# Substitutions in a nanobody against an HTH arsR-type protein

The target is an HTH arsR-type domain-containing protein from Oscillospiraceae.

Target sequence: MANPAKDAAALCALLANENRMVILCHLMTGPMNVGQLHKRLKGITQSALSQHLTLLRANRIVECDKQGQSMVYKIVDQRAIRLIETVEEIFLLKAAAGMPPDGETNERK

Starting nanobody, numbered sequentially along its chain: EVQLVESGGGLVQPGGSLRLSCAASGFTVSSYAMAWFRQAPGKEREGVSGISSLYGSTYYADSVKGRFTISSDNAKNTVYLQMNSLRPEDTAVYYCARGYRSPDWWNRPSYMLYWGKGTLVTVSS

Structure prediction before any mutation:
Amino acid sequence: MANPAKDAAALCALLANENRMVILCHLMTGPMNVGQLHKRLKGITQSALSQHLTLLRANRIVECDKQGQSMVYKIVDQRAIRLIETVEEIFLLKAAAGMPPDGETNERK
Amino acid sequence: EVQLVESGGGLVQPGGSLRLSCAASGFTVSSYAMAWFRQAPGKEREGVSGISSLYGSTYYADSVKGRFTISSDNAKNTVYLQMNSLRPEDTAVYYCARGYRSPDWWNRPSYMLYWGKGTLVTVSS
């Protein structure tokens, strides 16, 4: 059922949290497991982080994928991606392109 | 609106060359991993080449190393694939894709966020 105003409000409500915003900004770098995300978040317990990821997954903002023996989260909702890009641009919040996510190594021989 | 538009495909003889272009709009190509994929009839889509301006890196499938060169013109927001010494097995629909910021998954279709519609390359006598 398409209701654009309701959908927009629901999406904005999901992003209206400092920790969830930071989680999504890091996931713009690439898929990450909970340990990798936790290293990048200051002042949050792993339990609280997992609760945020559960909420984002339940609302299909992120998906969970298996890479080897680790479960990784990836941002997949294109509406959320566009909003995060805009927020990063306005507030100069882009995560530094830094360390690649730990875990699965691509074809970098 | 994010869009990726491929061009430059066509029919070419073995040993020939083509240059594919991927014009992007709605985002800055230098901020994300960009990749070329291809899919031949009856086969799975496979990574061909990837590029990241942020990480200063380029990537190639073993089957195309030395023959294909990926590049970008950030002022034109466009990614290129120069394909030399083409072989019949290079025949496929070629797709441009945008991934996340990190290029670690340049060859994984499931980690691409946006796809172009593709351009057909046929290498045949």
């Amino acid at each position: 059922m398409a209701n654009p105003a309701k959908d927009a409000a629901a999406l904005c409500a999901l992003l209206a949290n400092e920790n969830r915003m930071v989680i999504l900004c890091h996931l713009m770098t690439g898929p990450m497991n909970v340990g990798q995300l936790h290293k990048r978040l200051k002042g949050i317990t792993q339990s609280a982080l997992s609760q945020h990821l559960t909420l984002l997954r339940a609302n299909r903002i992120v998906e969970c994928d298996k890479q080897g023996q680790s479960m990784v989260y990836k941002i997949v909702d294109q509406r959320a991606i566009r909003l995060i890009e805009t927020v990063e641009e306005i507030f100069l919040l882009k995560a530094a392109a830094g360390m690649p996510p730990d875990g699965e190594t691509n074809e970098r021989k | 609106e994010v869009q990726l538009v491929e061009s430059g495909g066509g029919l070419v003889q073995p040993g020939g060359s083509l240059r594919l272009s991927c014009a992007a709009s709605g985002f800055t190509v230098s901020s994300y991993a960009m990749a070329w994929f291809r899919q031949a009839p009856g086969k799975e889509r496979e990574g061909v080449s990837g590029i990241s301006s942020l990480y200063g890196s380029t990537y190639y499938a073993d089957s195309v190393k030395g023959r294909f060169t990926i590049s970008s013109d950030n002022a034109k927001n466009t990614v290129y694939l120069q394909m030399n010494s083409l072989r019949p097995e290079d025949t496929a629909v070629y797709y441009c894709a945008r991934g996340y910021r990190s290029p670690d998954w340049w060859n994984r279709p499931s980690y691409m966020l946006y796809w172009g519609k593709g351009t057909l390359v046929t290498v045949s006598s």

Every structure here, and every gain, loss or lack of change, is computed rather than measured.

## The CDR3 aromatics and the neighbouring loops

Problem: In step 1, what does Y55R+Y100L do to the starting design, the first parent?

Solution: The modelled interface deteriorates sharply. In the parent, Y100 of CDR3 lies against target M28, T29, G30, P31 and I75 and hydrogen-bonds to the I75 backbone, while Y55 of CDR2 only grazes the target. The variant cannot be placed reliably. Leucine lacks tyrosine's ring and hydroxyl, a plausible cause, although the two substitutions cannot be separated.

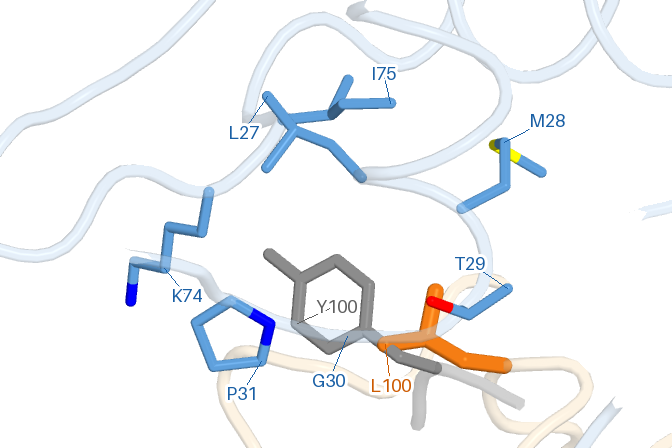
Y100L is shown near target M28, P31 and I75, with the old side chain gray, the new one orange and target residues blue. Here and below, any dashes link polar atoms that lie close in one sampled model; a bond that most other predictions lack is treated as absent in the text.

Problem: How does Y100G+W105Y fare in step 2?

Solution: It brings a large deterioration. The parent's W105 joins Y100 in covering target G30 and P31, whose exposed backbone and nonpolar ring suit flat aromatic partners. Deleting one side chain and shrinking the other probably strips this cover, and no dependable binding mode emerges.

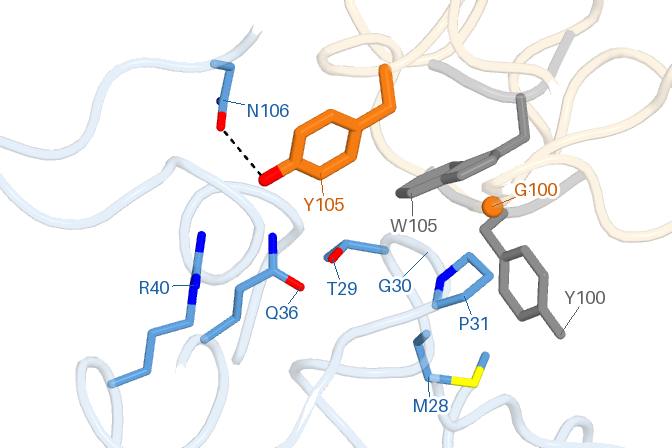
Y100G+W105Y is shown beside target M28, T29, G30 and P31.

Problem: Step 3 makes S31Y+Y32L in CDR1. What follows?

Solution: The modelled interface is far poorer. Binder S31 only brushes target K94, but Y32 rests on target M28 and hydrogen-bonds to E85. Leucine cannot supply that bond, and tyrosine adds bulk at position 31. Either could matter, since the variant's placement is unresolved.

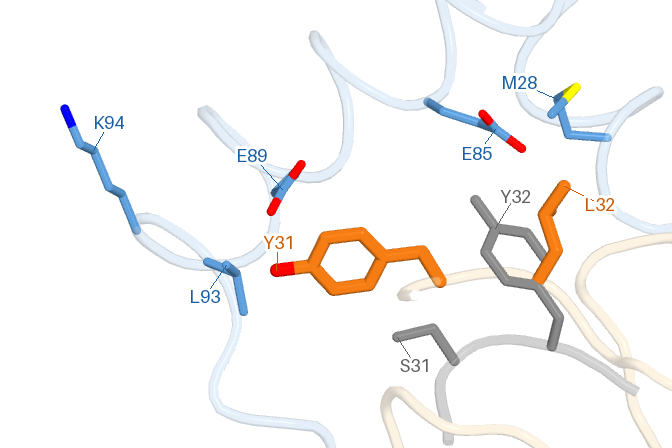
S31Y+Y32L appears with target M28, E85 and K94.

Problem: What comes of Y32H+L113R in step 4?

Solution: The interface deteriorates severely, leaving no trustworthy model. Histidine may be too short to reproduce Y32's bond to target E85. Binder L113 leans on target I81 and bonds through its backbone to Q78, and charged arginine is probably a poor partner for that isoleucine.

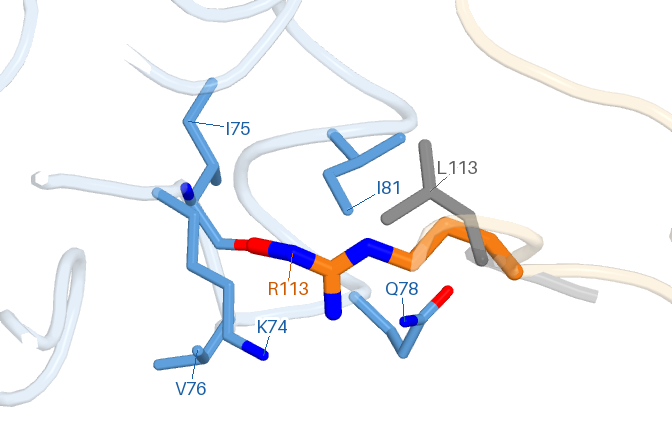
L113R is shown near target Q78 and I81.

Problem: Step 5 tries Y100L+Y111E. How does the model respond?

Solution: It deteriorates heavily. Binder Y111 sits against target P31 and K74 and hydrogen-bonds to D65 and Q67. Glutamate might pair with K74, but it removes a ring and brings negative charge toward D65. With Y100 also replaced and the new contacts uncertain, neither substitution can be singled out.

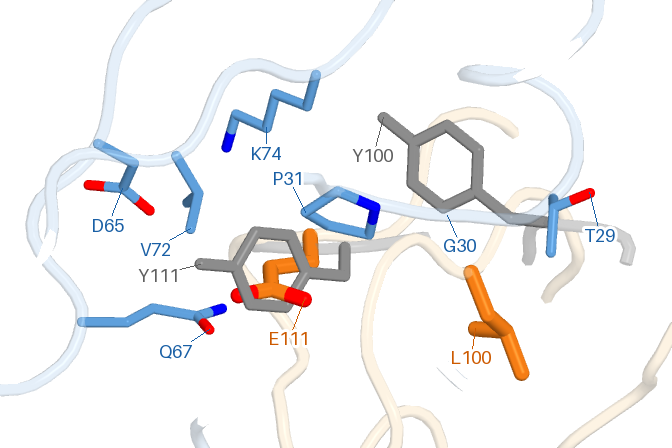
Y100L+Y111E is laid onto the parent's pose near target P31, D65, Q67 and K74.

## Along the CDR3 loop

Problem: What is the effect of W106K+Y114M in step 6?

Solution: A steep deterioration follows, with no settled arrangement of the chains. Binder Y114 contacts target Q78, whereas W106 has no lasting target partner. Flexible methionine may fit less well than a ring, or W106 may support the loop's own shape.

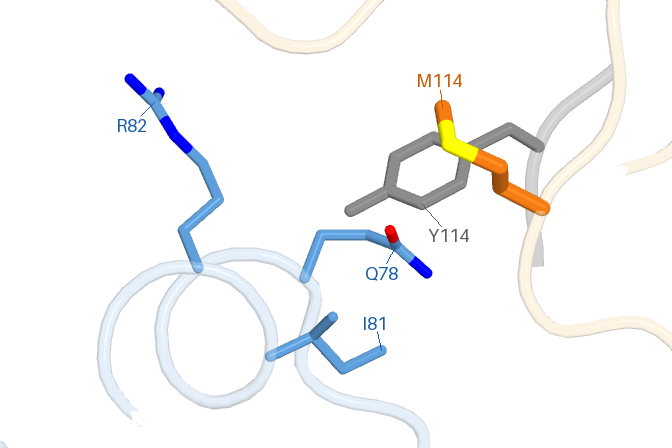
Y114M is shown beside target Q78, I81 and R82.

Problem: Where does W106F+R108K leave the nanobody in step 7?

Solution: The modelled interface deteriorates. Neither binder position touches the target consistently, before or after, yet binder R101 loses its packing against target T29. An indirect shift of the loop is possible, but contacts at the substituted sites do not explain the result.

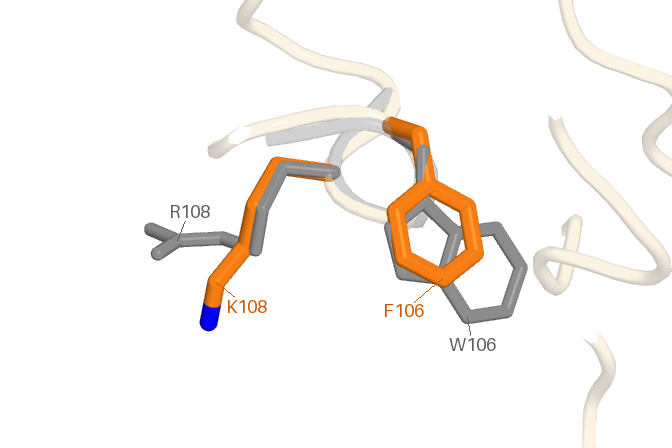
W106F+R108K is shown with the parent laid onto the new pose and no target residue close enough to draw.

Problem: Step 8 introduces P103Y+Y111V. What happens?

Solution: The interface deteriorates greatly, and its geometry becomes uncertain. Valine cannot make Y111's hydrogen bonds to target D65 and Q67, and offers less surface to P31 and K74. Binder P103 hardly meets target N106, but replacing a proline could loosen CDR3.

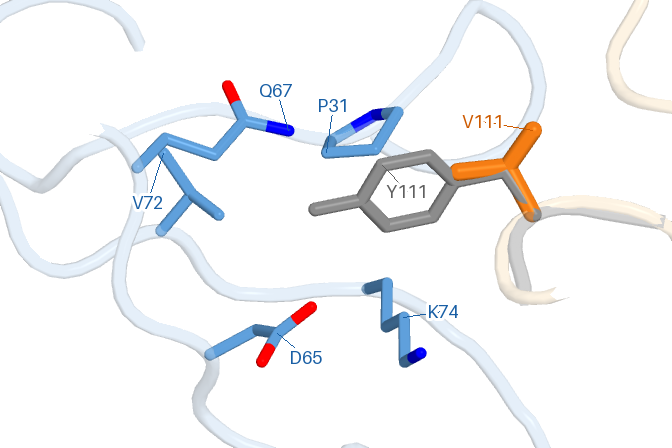
Y111V is overlaid on the parent's pose among target P31, D65, Q67 and K74.

Problem: How does S102T+Y114F compare with the parent in step 9?

Solution: Its modelled interface is much worse. Binder T102 keeps serine's packing and backbone hydrogen bond with target T29, and F114 still meets target Q78. Elsewhere, binder W105 loses contact with target G30. So modest a change in contacts does not readily explain so large a decline.

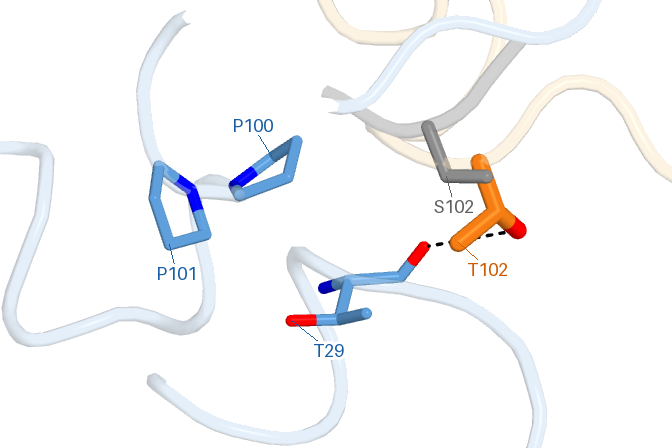
S102T is shown with target T29, P100 and P101.

Problem: What does R101D+Y111E produce in step 10?

Solution: The result is a major deterioration. Binder R101 packs against target M28 and T29, bonds to both backbone to backbone, and forms a salt bridge with E88. The variant has no reliable placement, perhaps because its new carboxylates would face target E88 and D65, both acidic.

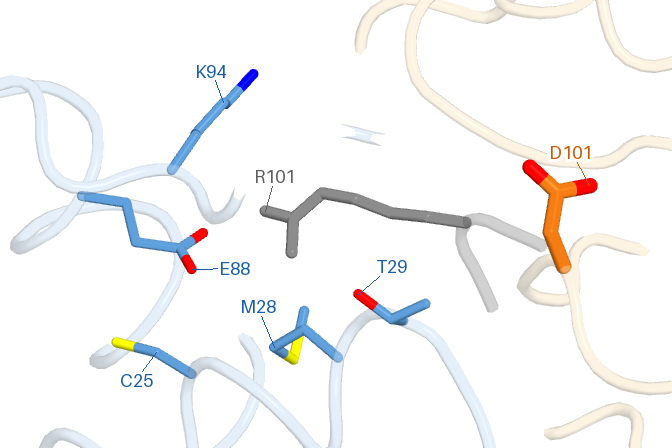
R101D is laid onto the parent's pose near target M28, T29, E88 and K94.

Problem: And R101L+W106Y, in step 11?

Solution: The modelled interface deteriorates drastically, with no clear pose. Leucine could offer nonpolar contact to target M28 but cannot replace the salt bridge to E88. That suggests a role for the positive charge, though the substitution at binder W106 may also contribute indirectly.

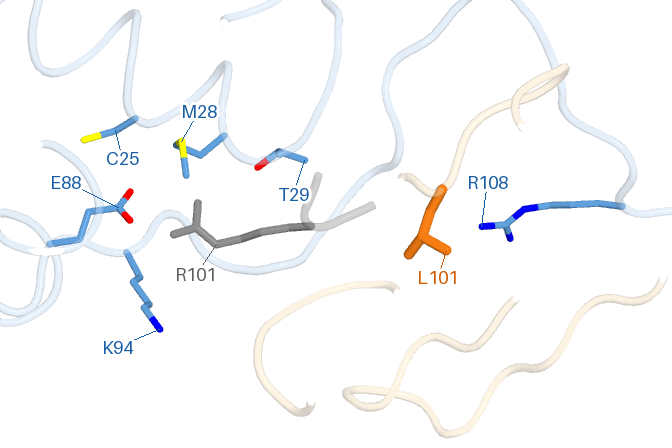
R101L is overlaid on the parent's pose beside target M28, T29 and E88.

## CDR1, CDR2 and the start of CDR3

Problem: Step 12 combines Y32V+Y100T. What is the outcome?

Solution: Deterioration is pronounced. Both parental tyrosines touch target M28, and each makes a hydrogen bond, to target E85 and I75 respectively. Short, branched side chains probably cannot span those distances, and the prediction finds no convincing complex.

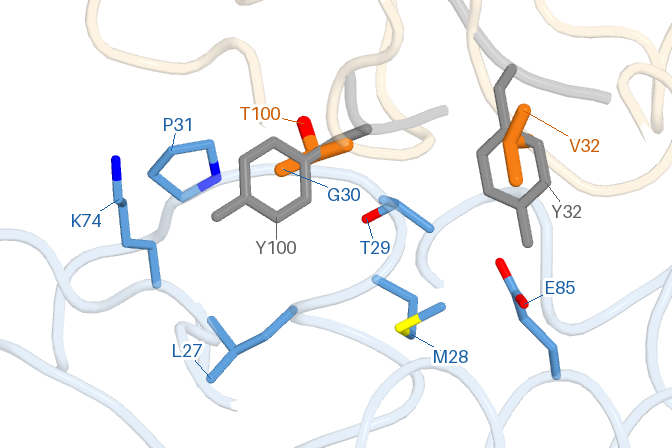
Y32V+Y100T is shown around target M28, P31 and E85.

Problem: What does Y55D+Y59V in CDR2 do in step 13?

Solution: The modelled interface deteriorates strongly. Binder Y55 skims target T29 and G98, and Y59 rests against target R108. The variant cannot be positioned with confidence, which the loss of these sparse contacts does not clearly explain.

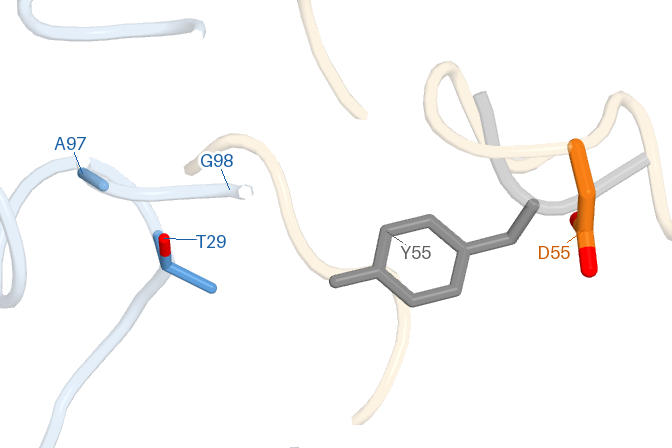
Y55D appears near target T29, A97 and G98.

Problem: How does S31V+R101K fare in step 14?

Solution: The modelled interface improves, and this variant becomes the parent. Binder K101 retains the packing and backbone bonds with target M28 and T29, plus the salt bridge to E88. Unlike arginine, it does not hold its charge close to target K94, so repulsion may be eased. Binder V31 has no persistent contact where serine brushed K94. The contacts point to lysine, but its contribution is not isolated.

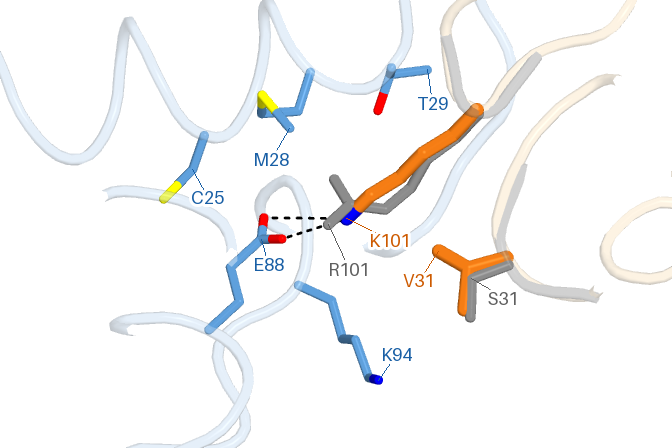
S31V+R101K is shown with target M28, T29, E88 and K94.

Problem: Step 15 adds Y55L+Y100T to this parent. What results?

Solution: The interface deteriorates by a wide margin, and no firm pose remains. Binder Y55 makes only glancing contacts, while Y100 still covers target M28, G30, P31 and I75. Threonine has a hydroxyl, but probably lacks the reach to bond to the I75 backbone.

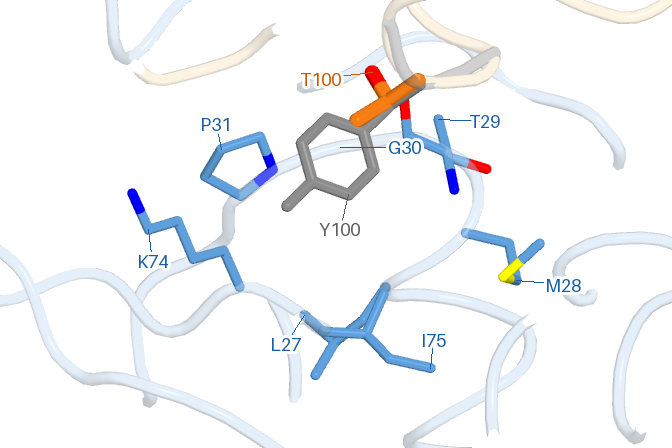
Y100T is laid onto the parent's pose beside target M28, P31 and I75.

## The far end of CDR3 and the surrounding tyrosines

Problem: What follows from D104M+S110G in step 16?

Solution: The modelled interface suffers a large deterioration. In this parent, D104 forms a salt bridge with target R108, and the S110 backbone bonds to target K74. Methionine removes the charge, while glycine could keep the bond but may make the loop too flexible. The variant's own contacts cannot be established.

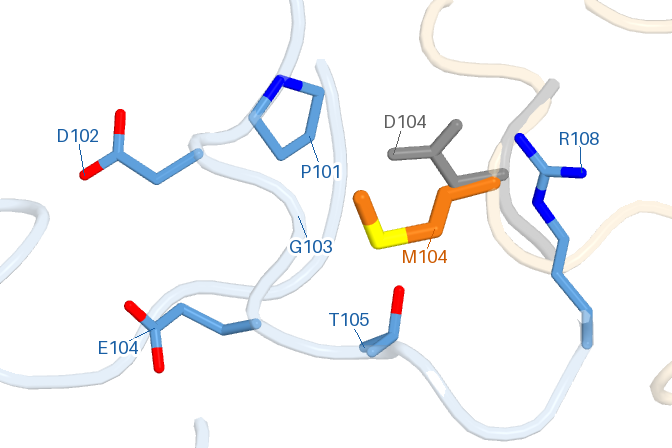
D104M is overlaid on the parent's pose near target P101, D102 and R108.

Problem: Step 17 makes Y59I+Y114W. How does the interface respond?

Solution: It improves in the model, and both substitutions pass into the new parent. Where binder Y114 met only target Q78, W114 spreads over Q78, I81 and R82 on a helix. Binder I59 gives up a faint contact with target R108. Binder W105 and Y111 also lose packing against target P101 and Q67, respectively. The broader ring plausibly outweighs these losses, though Y59I may share the credit.

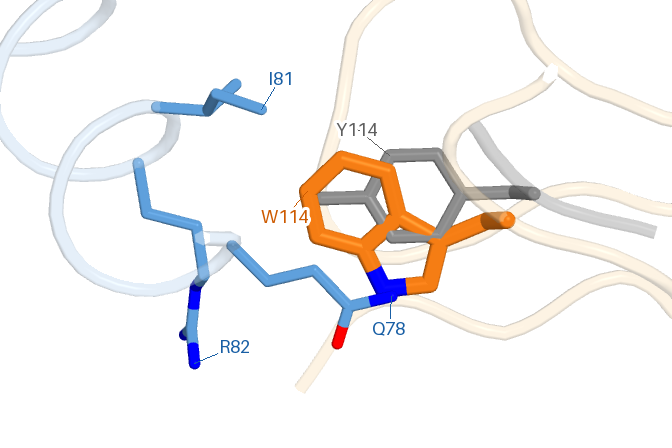
Y114W is shown against target Q78, I81 and R82.

Problem: What does Y32V+Y100W bring in step 18?

Solution: The modelled interface deteriorates sharply and lacks a credible pose. Valine cannot make Y32's bond to target E85. Tryptophan keeps position 100 aromatic, but its shape and missing hydroxyl may prevent the bond to target I75. Its effect alone is unknown.

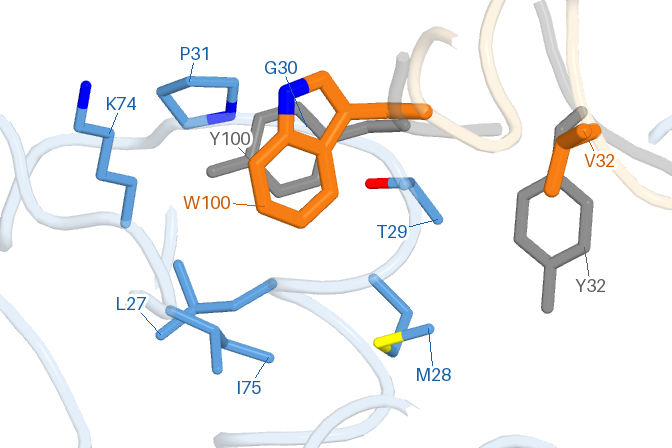
Y32V+Y100W appears near target M28, P31 and I75.

Problem: How does Y55L+Y100D turn out in step 19?

Solution: Deterioration is severe, so the parent stays. Its Y55 now nestles against target A97 and P101, so both substitutions remove contacting rings. Aspartate would also set a charge beside nonpolar target M28, P31 and I75, which may explain why no reliable complex is predicted.

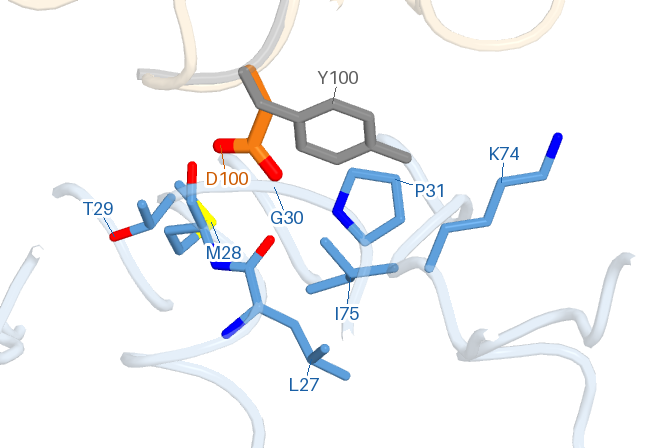
Y100D is laid onto the parent's pose near target M28, P31 and I75.

## The whole interface

The best design comes from step 17 and carries S31V+Y59I+R101K+Y114W. Its modelled interface is greatly improved over the start and is predicted with confidence.

Final sequence: EVQLVESGGGLVQPGGSLRLSCAASGFTVSVYAMAWFRQAPGKEREGVSGISSLYGSTIYADSVKGRFTISSDNAKNTVYLQMNSLRPEDTAVYYCARGYKSPDWWNRPSYMLWWGKGTLVTVSS

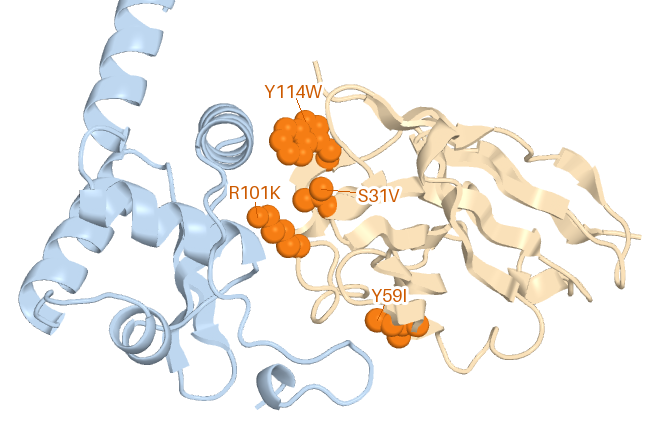
The final complex is shown with the target pale blue, the binder pale orange and side chains that differ from the start as orange spheres.

The predictions favor aromatic cover of the target's M28 to P31 stretch by binder Y32, Y100, W105 and Y111, with Y32 bonding to target E85 and Y100 to the target I75 backbone. They favor positive side chains opposite the target's glutamates: binder R98 at E85 and K101 at E88. Along the target helix bearing Q78, I81 and R82, they favor nonpolar L113 and a broad tryptophan at binder position 114. Backbone hydrogen bonds from binder residues 101, 102, 110 and 113 add further links.

Designs fare worse in the models when they replace Y32, Y100 or Y111, or remove the positive charge at 101. Even conservative CDR3 changes can be costly, including those away from the target. Because every substitution comes paired with another, these preferences for individual positions remain inferences.